# Side-chain swaps in a nanobody against a histidine phosphatase family protein

The target is a histidine phosphatase family protein from Candidatus Marsarchaeota group 2, possibly a single domain of it.

Target sequence: MLVYCVRHAETEANVSNFFPTHDTKLTPRGYSQAEFLAGNLTGIGIEAIYSSPTVRTMETASIIASKLGINVTVEHRLREVELGELAGRSYVEIRSSDPFWYREYFTDEQKYGVEKFSDLMQRVVKFVEELASAGRRRVVLVTHLEPIRALVAAALGTHGEWIRRIRINNASITLLGYSAGSLRLYCVNWLPLKEYFEGQGL

Starting nanobody, numbered sequentially rather than by an antibody scheme: QVQLQESGGGLVQAGGSLRLSCAASGSISSNSITTWYRQAPGKQREWVATMNPSGRLYYASSVEGRFTLSRDNAKNTVYLQMNSLKPEDTAVYYCNLFKDGEQYWGQGTQVTVSS

This is the structural model for those sequences.
Amino acid sequence: MLVYCVRHAETEANVSNFFPTHDTKLTPRGYSQAEFLAGNLTGIGIEAIYSSPTVRTMETASIIASKLGINVTVEHRLREVELGELAGRSYVEIRSSDPFWYREYFTDEQKYGVEKFSDLMQRVVKFVEELASAGRRRVVLVTHLEPIRALVAAALGTHGEWIRRIRINNASITLLGYSAGSLRLYCVNWLPLKEYFEGQGL
Amino acid sequence: QVQLQESGGGLVQAGGSLRLSCAASGSISSNSITTWYRQAPGKQREWVATMNPSGRLYYASSVEGRFTLSRDNAKNTVYLQMNSLKPEDTAVYYCNLFKDGEQYWGQGTQVTVSS
């Protein structure tokens, strides 16, 4: 099974350096990004689109659906890492007061109530396994930064703070293969080279 | 919970017009995504048109230029204006609303286009 992982297109939270909320919308540039990436998903035999249950992922998924002519299915296991008390806050302010805020992903600390990275990995990998068991061959997953990192980490057979060094840009494509209980990594963070450094929000 | 009710389906001759309505029991907010799907007998459900929260409109190539999606927020209603109807447009039409992390489906309304 081939799994085309798409990070949602640019949002105002990305531009302003805020942690997103469920209702965070795409920017005008975000719509243009989604239209371009959707064109790159045509003619390759995609049979299904699954989206995280957020406005930003559903907007991105709807644009892809408009090019592919197929349905979007909401899948809760594709949601971003649960941010707890970080949701909707200024990234700049949190980074200044607590520069290691992200360590809660990998430790027993519960300062903000953030989801463990291992729990995130488990829920996204389980979904991919279920798609393969259902006989899916080529699917698009419209999701977020940390779920894509989790699938990359699962393909590499390990995780830790180092996974945060892997950049997953807005509207990028990460391609994995799943076969016989194993993930293979084919491509990470694909987009046109000039796009990597434009719109440098999270 | 949002309840959706489609209406405006029926029998029409080729080249005719219909307007489908999808009335929501709750507010259709600026954060909602509204989509029409259709399903012909023995076929898979097909995406028809979407309105994004910004009011951006996307149409299937098979209906572009003939169908127009619109919304009336005061009435919590989405419309699909279908012009220049063809026998190939015969299907059950479903309204879908994405709101507050949830998808809601209507019961569907039958559209039949005779030659």

Every structure and binding outcome here is a computed prediction, with no measurement behind it.

## S30L, I33M, P53E and Q103M

The starting design is our first incumbent. Its Ser30 grazes the target's Lys25, its Ile33 rests on Met58 and Glu59, its Pro53 on Lys25 and Glu59, and its Gln103 on Val74. With all four swapped, does the variant retain, exceed or fall short of the incumbent's predicted binding?

It falls far short, and the incumbent stays. No reliable pose emerges. A glutamate beside the target's Glu59 could be repelled, but we cannot assign blame among simultaneous swaps.

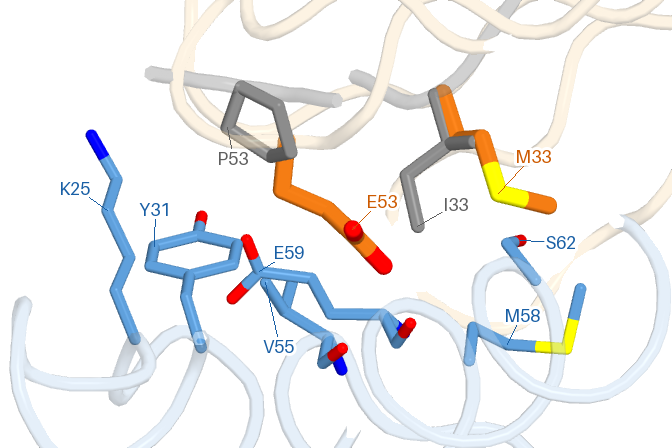
P53E and I33M are laid onto the incumbent's pose, with old side chains gray, new ones orange, and target residues including Lys25, Met58 and Glu59 blue. Dashes in these pictures mark polar contacts in a single prediction; the description keeps to bonds found in a majority of the models.

## F98L

The binder's Phe98, in CDR3, lies against the target's Pro53, Thr54, Val55, Met58 and Val74. Can you tell me whether leucine improves the predicted affinity?

No, predicted affinity drops sharply, and Phe98 stays. The variant cannot be placed with confidence. Leucine is also hydrophobic, so this largely nonpolar patch probably needs the breadth of a flat ring.

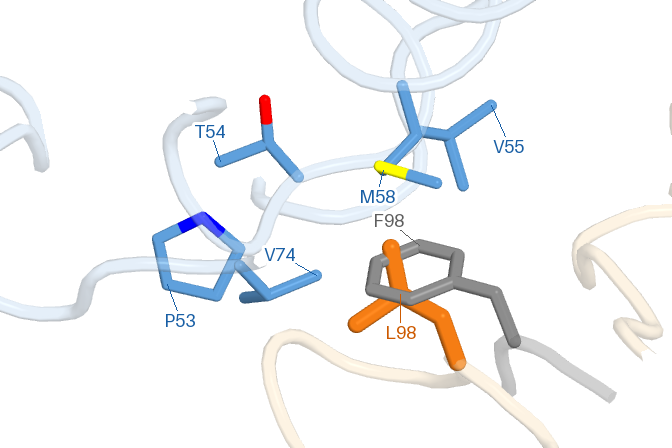
F98L is shown with the target's Pro53, Thr54, Val55, Met58 and Val74.

## N31S

In CDR1, the binder's Asn31 leans on the target's Asp23 and hydrogen-bonds to Lys25. Any predicted binding penalty from serine?

None to speak of, and no bonus either, so the incumbent stands. Ser31 only brushes the target's Asp23, Lys25 and Val55. The lost hydrogen bond seems to be worth little, perhaps because water can satisfy these polar groups equally well.

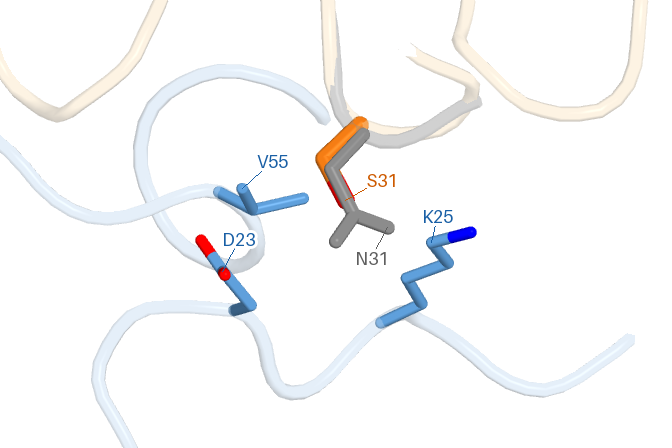
N31S is shown with the target's Asp23, Lys25 and Val55.

## S30T

Next door, the binder's Ser30 hardly reaches the target's Lys25. Does threonine leave modelled binding stronger, weaker or level?

About level, and we keep serine. Thr30 makes a backbone hydrogen bond to the target's Lys25. As at position 31, a bond to this flexible lysine appears to count for little.

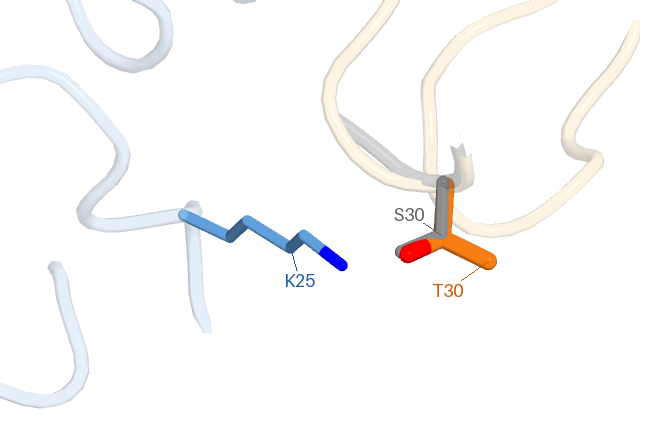
S30T is shown with the target's Lys25.

## S30G, I33K, P53A and Y58N

These swaps revisit the binder's Ser30, near the target's Lys25, and its Ile33 and Pro53, which both touch Glu59. They also replace the binder's Tyr58, which hydrogen-bonds to the target's Glu35 and lies along Glu35, Ile63 and Ser66. Would you expect affinity to improve?

No, predicted affinity falls steeply, and the incumbent remains. There is no trustworthy pose to inspect. Putting a charge against the target's Met58 or removing the tyrosine ring could each be costly, but neither is tested alone.

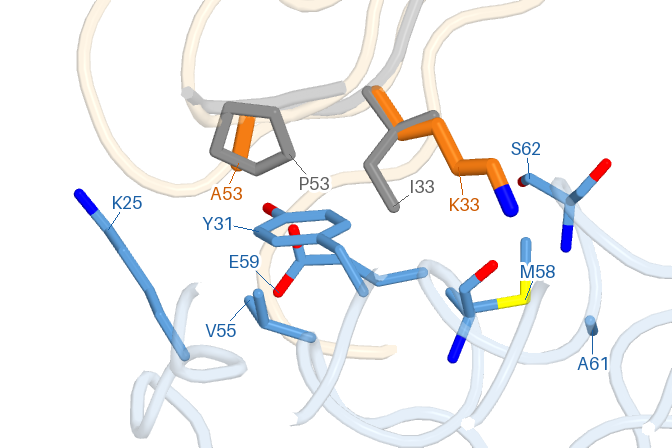
I33K and P53A are laid onto the incumbent's pose near the target's Lys25, Met58 and Glu59.

## R56V

The binder's Arg56, in CDR2, rests on the target's Tyr31 and forms a salt bridge with Glu35. Is there a predicted penalty for trading it for valine?

None; it brings a bonus, and this variant becomes the incumbent. Val56 keeps the contact with Tyr31 and gives up the salt bridge. Elsewhere, the binder's Asn52 now meets the target's Glu59 and hydrogen-bonds to Ser62, and its Gln103 bonds to the backbone of Val72, while its Ser54 loses a bond to Tyr31. The gain may come from this resettling of the interface more than from valine itself.

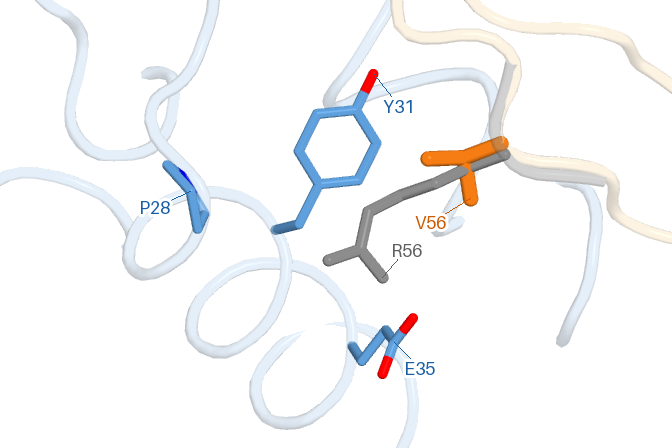
R56V is shown with the target's Pro28, Tyr31 and Glu35.

## S54N, V56L, Y58L and F98Y

The binder's Ser54 now has no stable partner. Its Val56 touches the target's Tyr31, its Tyr58 lies on Tyr31, Ile63 and Ser66 while bonding to Glu35, and its Phe98 covers the patch around Val55. Do these swaps together match, beat or trail the incumbent's computed binding?

They trail it and are set aside. Asn54 makes only glancing contacts, and Leu56 reaches the target's Tyr31 and Ile63. Leu58 keeps Ile63 and Ser66 but loses Tyr31 and the Glu35 bond. Tyr98 bonds to the backbone of the target's Pro53 but leaves Thr54, and the binder's Asn52 slips off Glu59. The losses plausibly outweigh the gains, though no single swap can be blamed.

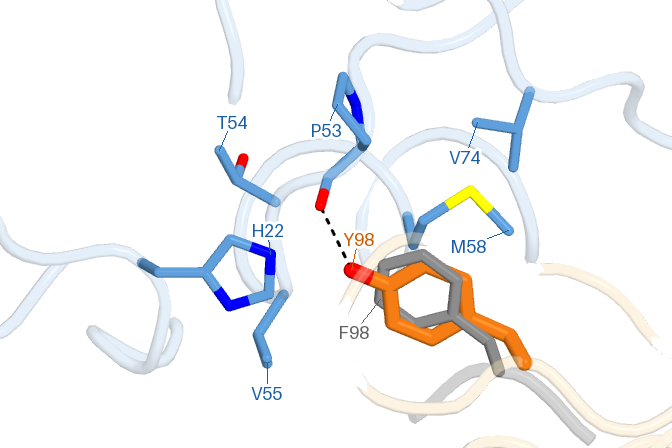
F98Y is shown with the target's His22, Pro53, Thr54, Val55, Met58 and Val74.

## N52L

In CDR2, the binder's Asn52 sits against the target's Tyr31 and Glu59 and hydrogen-bonds to Ser62. Will leucine raise the predicted affinity?

Yes, predicted affinity improves, and Leu52 joins Val56 in the new incumbent. Leucine gives up the Ser62 bond and nestles against the target's Tyr31 and Ile63. The binder's framework Trp47 gains a backbone-to-backbone bond with Gly69, and its Ser54 bonds to Tyr31 again, although its Val56 leaves that ring. Covering an aromatic and an aliphatic side chain probably suits leucine better than a polar amide.

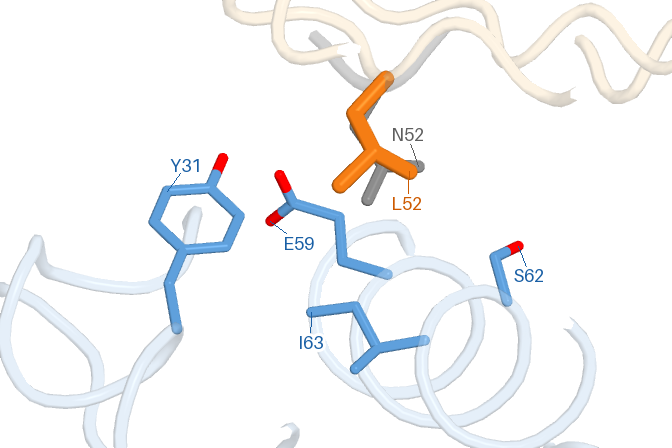
N52L is shown with the target's Tyr31, Glu59, Ser62 and Ile63.

## I33T

The binder's Ile33, in CDR1, presses on Met58 and Glu59 in a target helix. Does threonine carry a cost in modelled binding?

Yes, it carries a penalty, so isoleucine stays. Thr33 only skims the target's Met58 and Ser62. Both residues branch at the beta carbon, but threonine is shorter and more polar, and it likely leaves the methionine poorly covered.

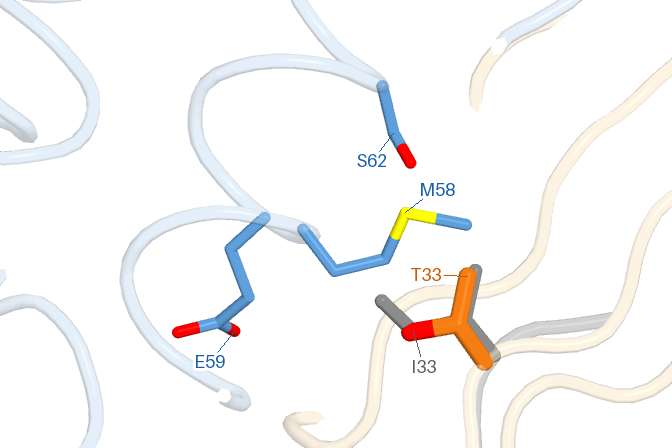
I33T is shown with the target's Met58, Glu59 and Ser62.

## S54T

The binder's Ser54 hydrogen-bonds to the target's Tyr31. Does the threonine variant retain, exceed or fall short of the incumbent's predicted binding?

It roughly retains it, and the incumbent is unchanged. Thr54 makes the same bond, and its extra methyl group apparently finds nothing useful to do.

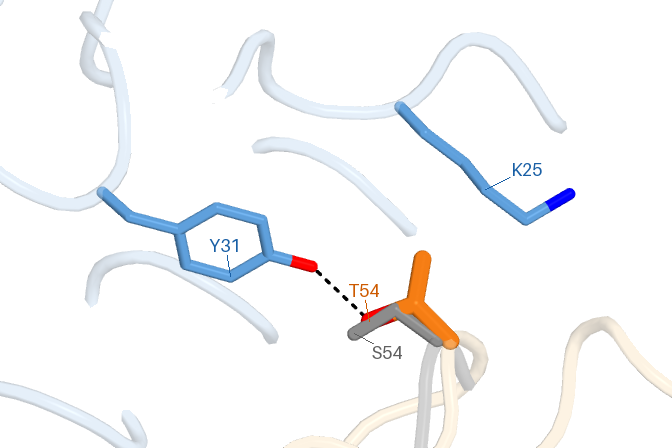
S54T is shown with the target's Lys25 and Tyr31.

## S30T, S54L, Y58R and D100P

The binder's Ser30 and Asp100 just graze the target's Lys25 and His22, respectively. Its Ser54 bonds to Tyr31, and its Tyr58 bonds to Glu35 while lying along Ile63 and Ser66. Can you say whether this set improves predicted affinity?

No, predicted affinity drops a long way, and we keep the incumbent. No dependable pose is found. S30T was harmless alone, which points toward the other swaps. Arginine might pair with the target's Glu35 yet replace the ring poorly, and proline might distort CDR3, but these effects cannot be separated.

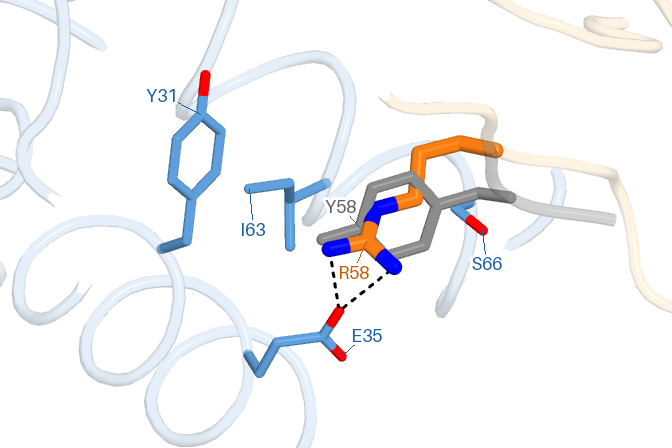
Y58R is shown with the target's Tyr31, Glu35, Ile63 and Ser66.

## L52Y

The binder's Leu52 fits against the target's Tyr31 and Ile63. Any predicted penalty from tyrosine?

Yes, a large one, and leucine stays. The variant finds no convincing position on the target. Asparagine and leucine are similar in size and both fit here, so the likeliest explanation is that a long, rigid ring has too little room.

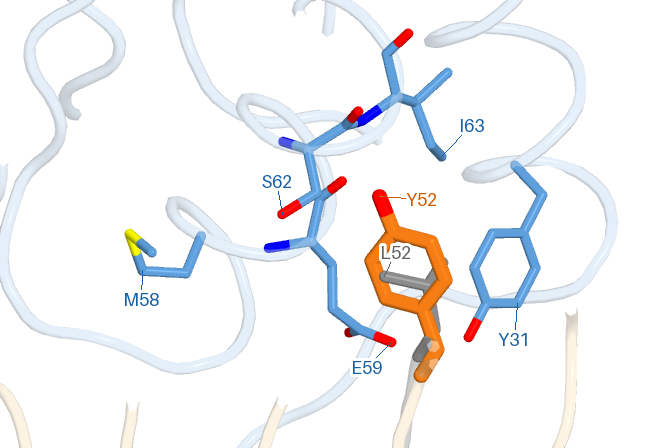
L52Y is laid onto the incumbent's pose among the target's Tyr31, Met58, Glu59, Ser62 and Ile63.

## N31S, V56R, K99Q and G101E

The incumbent's Asn31 bonds to the target's Asp23 and Lys25. Its Val56 and Lys99 have no lasting target contacts, and its Gly101 lightly touches His22, Pro53, Val74 and His76. Where does this variant land in modelled binding: above the incumbent, below it or level?

Above it, and all four swaps go into the new incumbent. Ser31 rests on the target's Asp23, Arg56 on Tyr31, and Glu101 on Pro53. Gln99 has no steady partner, and the binder's Ser54 loses its bond to Tyr31.

Arginine returns without its salt bridge, now alongside Leu52, so the earlier gain from R56V cannot mean that arginine is simply unsuitable. Its value may depend on its neighbors, but the contacts do not reveal which swap helps here.

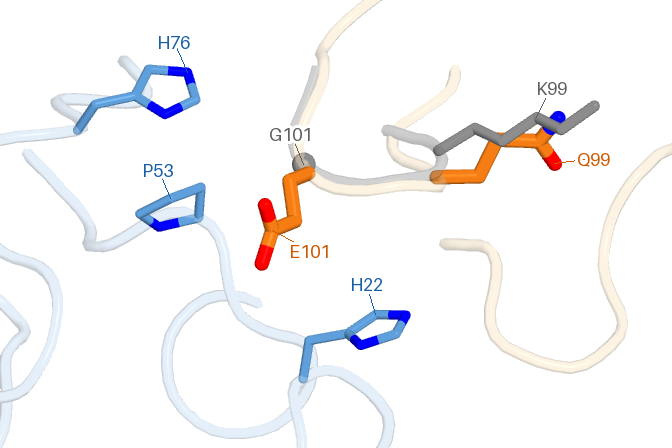
G101E and K99Q are shown with the target's His22, Pro53 and His76.

## F98V

The binder's Phe98 still spans the target's Pro53, Thr54, Val55, Met58 and Val74. Does valine improve the expected affinity?

No, predicted affinity plunges, and phenylalanine remains. Val98 holds only Met58, and the binder's Gln103 loses a hydrogen bond to the backbone of the target's Val74. As with leucine, a smaller aliphatic side chain seems unable to cover this patch.

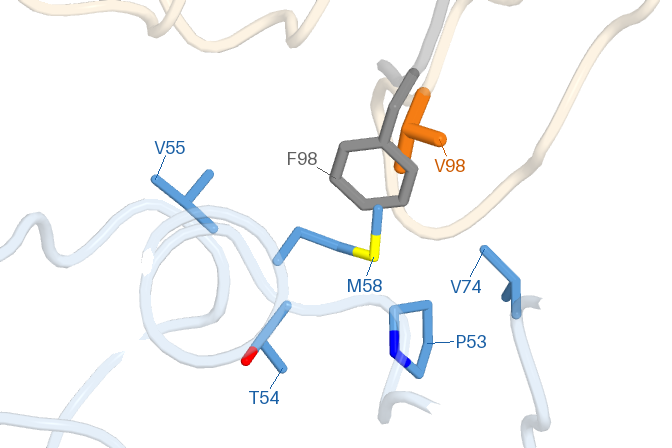
F98V is shown with the target's Pro53, Thr54, Val55, Met58 and Val74.

## E101G

The binder's Glu101, in CDR3, leans on the target's Pro53. Do we pay a predicted penalty for going back to glycine?

No clear penalty, and no bonus, so Glu101 stays. Gly101 only brushes the target's Pro53 and Val74. This suggests that the earlier four-swap gain owes little to the glutamate. N31S was also neutral in the starting design, leaving V56R, K99Q or a combined effect as the likelier source.

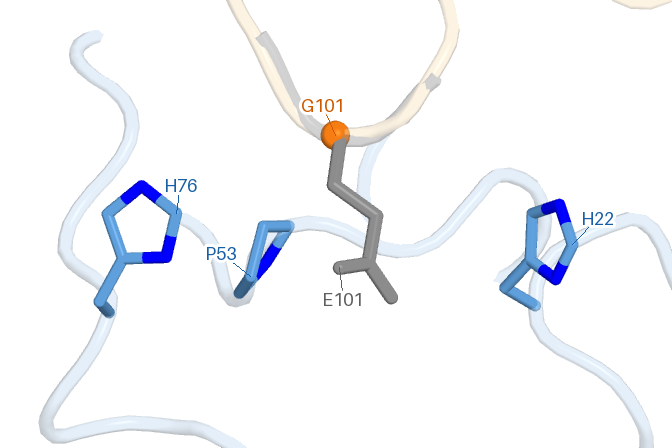
E101G is shown with the target's His22, Pro53 and His76.

## T50I

The binder's Thr50, in CDR2, makes faint contact with the target's Ser62. Does isoleucine preserve, strengthen or weaken predicted binding?

It weakens it, and the incumbent holds. Ile50 does press on Ser62, but the binder's Trp47 loses its backbone bond with the target's Gly69, its Tyr58 no longer lies against Glu35, and its Gln103 loses the bond to Val74. The added bulk may prop the two surfaces apart.

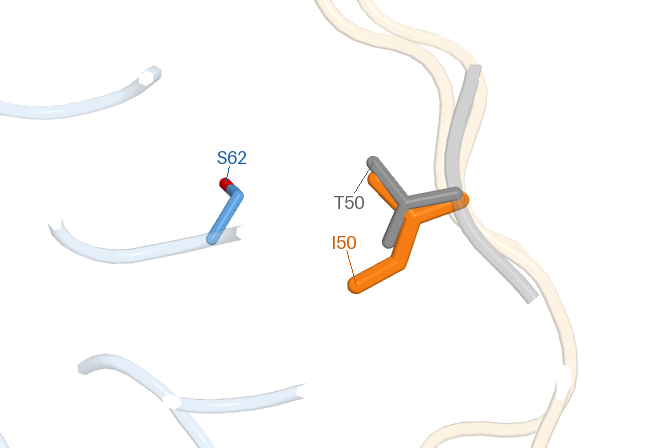
T50I is shown with the target's Ser62.

## What this target wants from a binder

The best design overall carries N31S, N52L, K99Q and G101E, with Arg56 restored. It is predicted to bind far better than the starting nanobody, and its modelled interface is confident.

Final sequence: QVQLQESGGGLVQAGGSLRLSCAASGSISSSSITTWYRQAPGKQREWVATMLPSGRLYYASSVEGRFTLSRDNAKNTVYLQMNSLKPEDTAVYYCNLFQDEEQYWGQGTQVTVSS

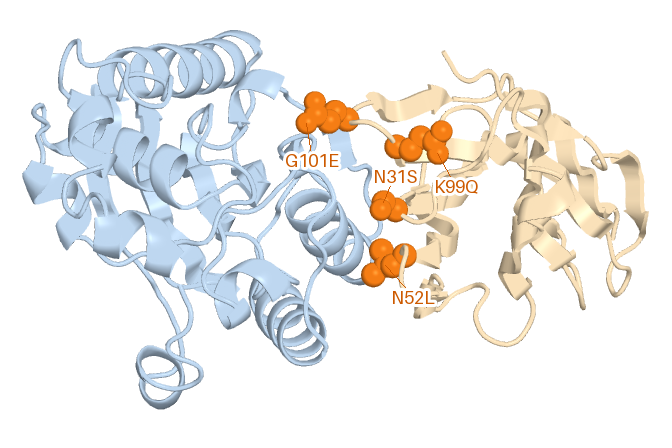
The whole final complex is shown with the target pale blue, the binder pale orange, and side chains that differ from the start as orange spheres.

The predictions favor well-fitted nonpolar side chains at three binder positions: phenylalanine at 98 across the target's Pro53, Thr54, Val55, Met58 and Val74; isoleucine at 33 on Met58 and Glu59; and leucine at 52 against Tyr31, Glu59 and Ile63. They also lean toward keeping the binder's Tyr58, which bonds to Glu35, and its Pro53, though these are only ever changed alongside other positions. In the final model, the binder's Trp47 bonds to the backbone of the target's Gly69, its Gln103 to that of Val72 and Val74, and its Tyr37 rests on Asn71.

The binder's positions 30, 31, 54 and 101 tolerate the single swaps tried, and position 56 can take valine or arginine depending on context, with no salt bridge required. The predictions argue against smaller aliphatic residues at 98, a shorter polar one at 33, a large ring at 52 and added bulk at 50.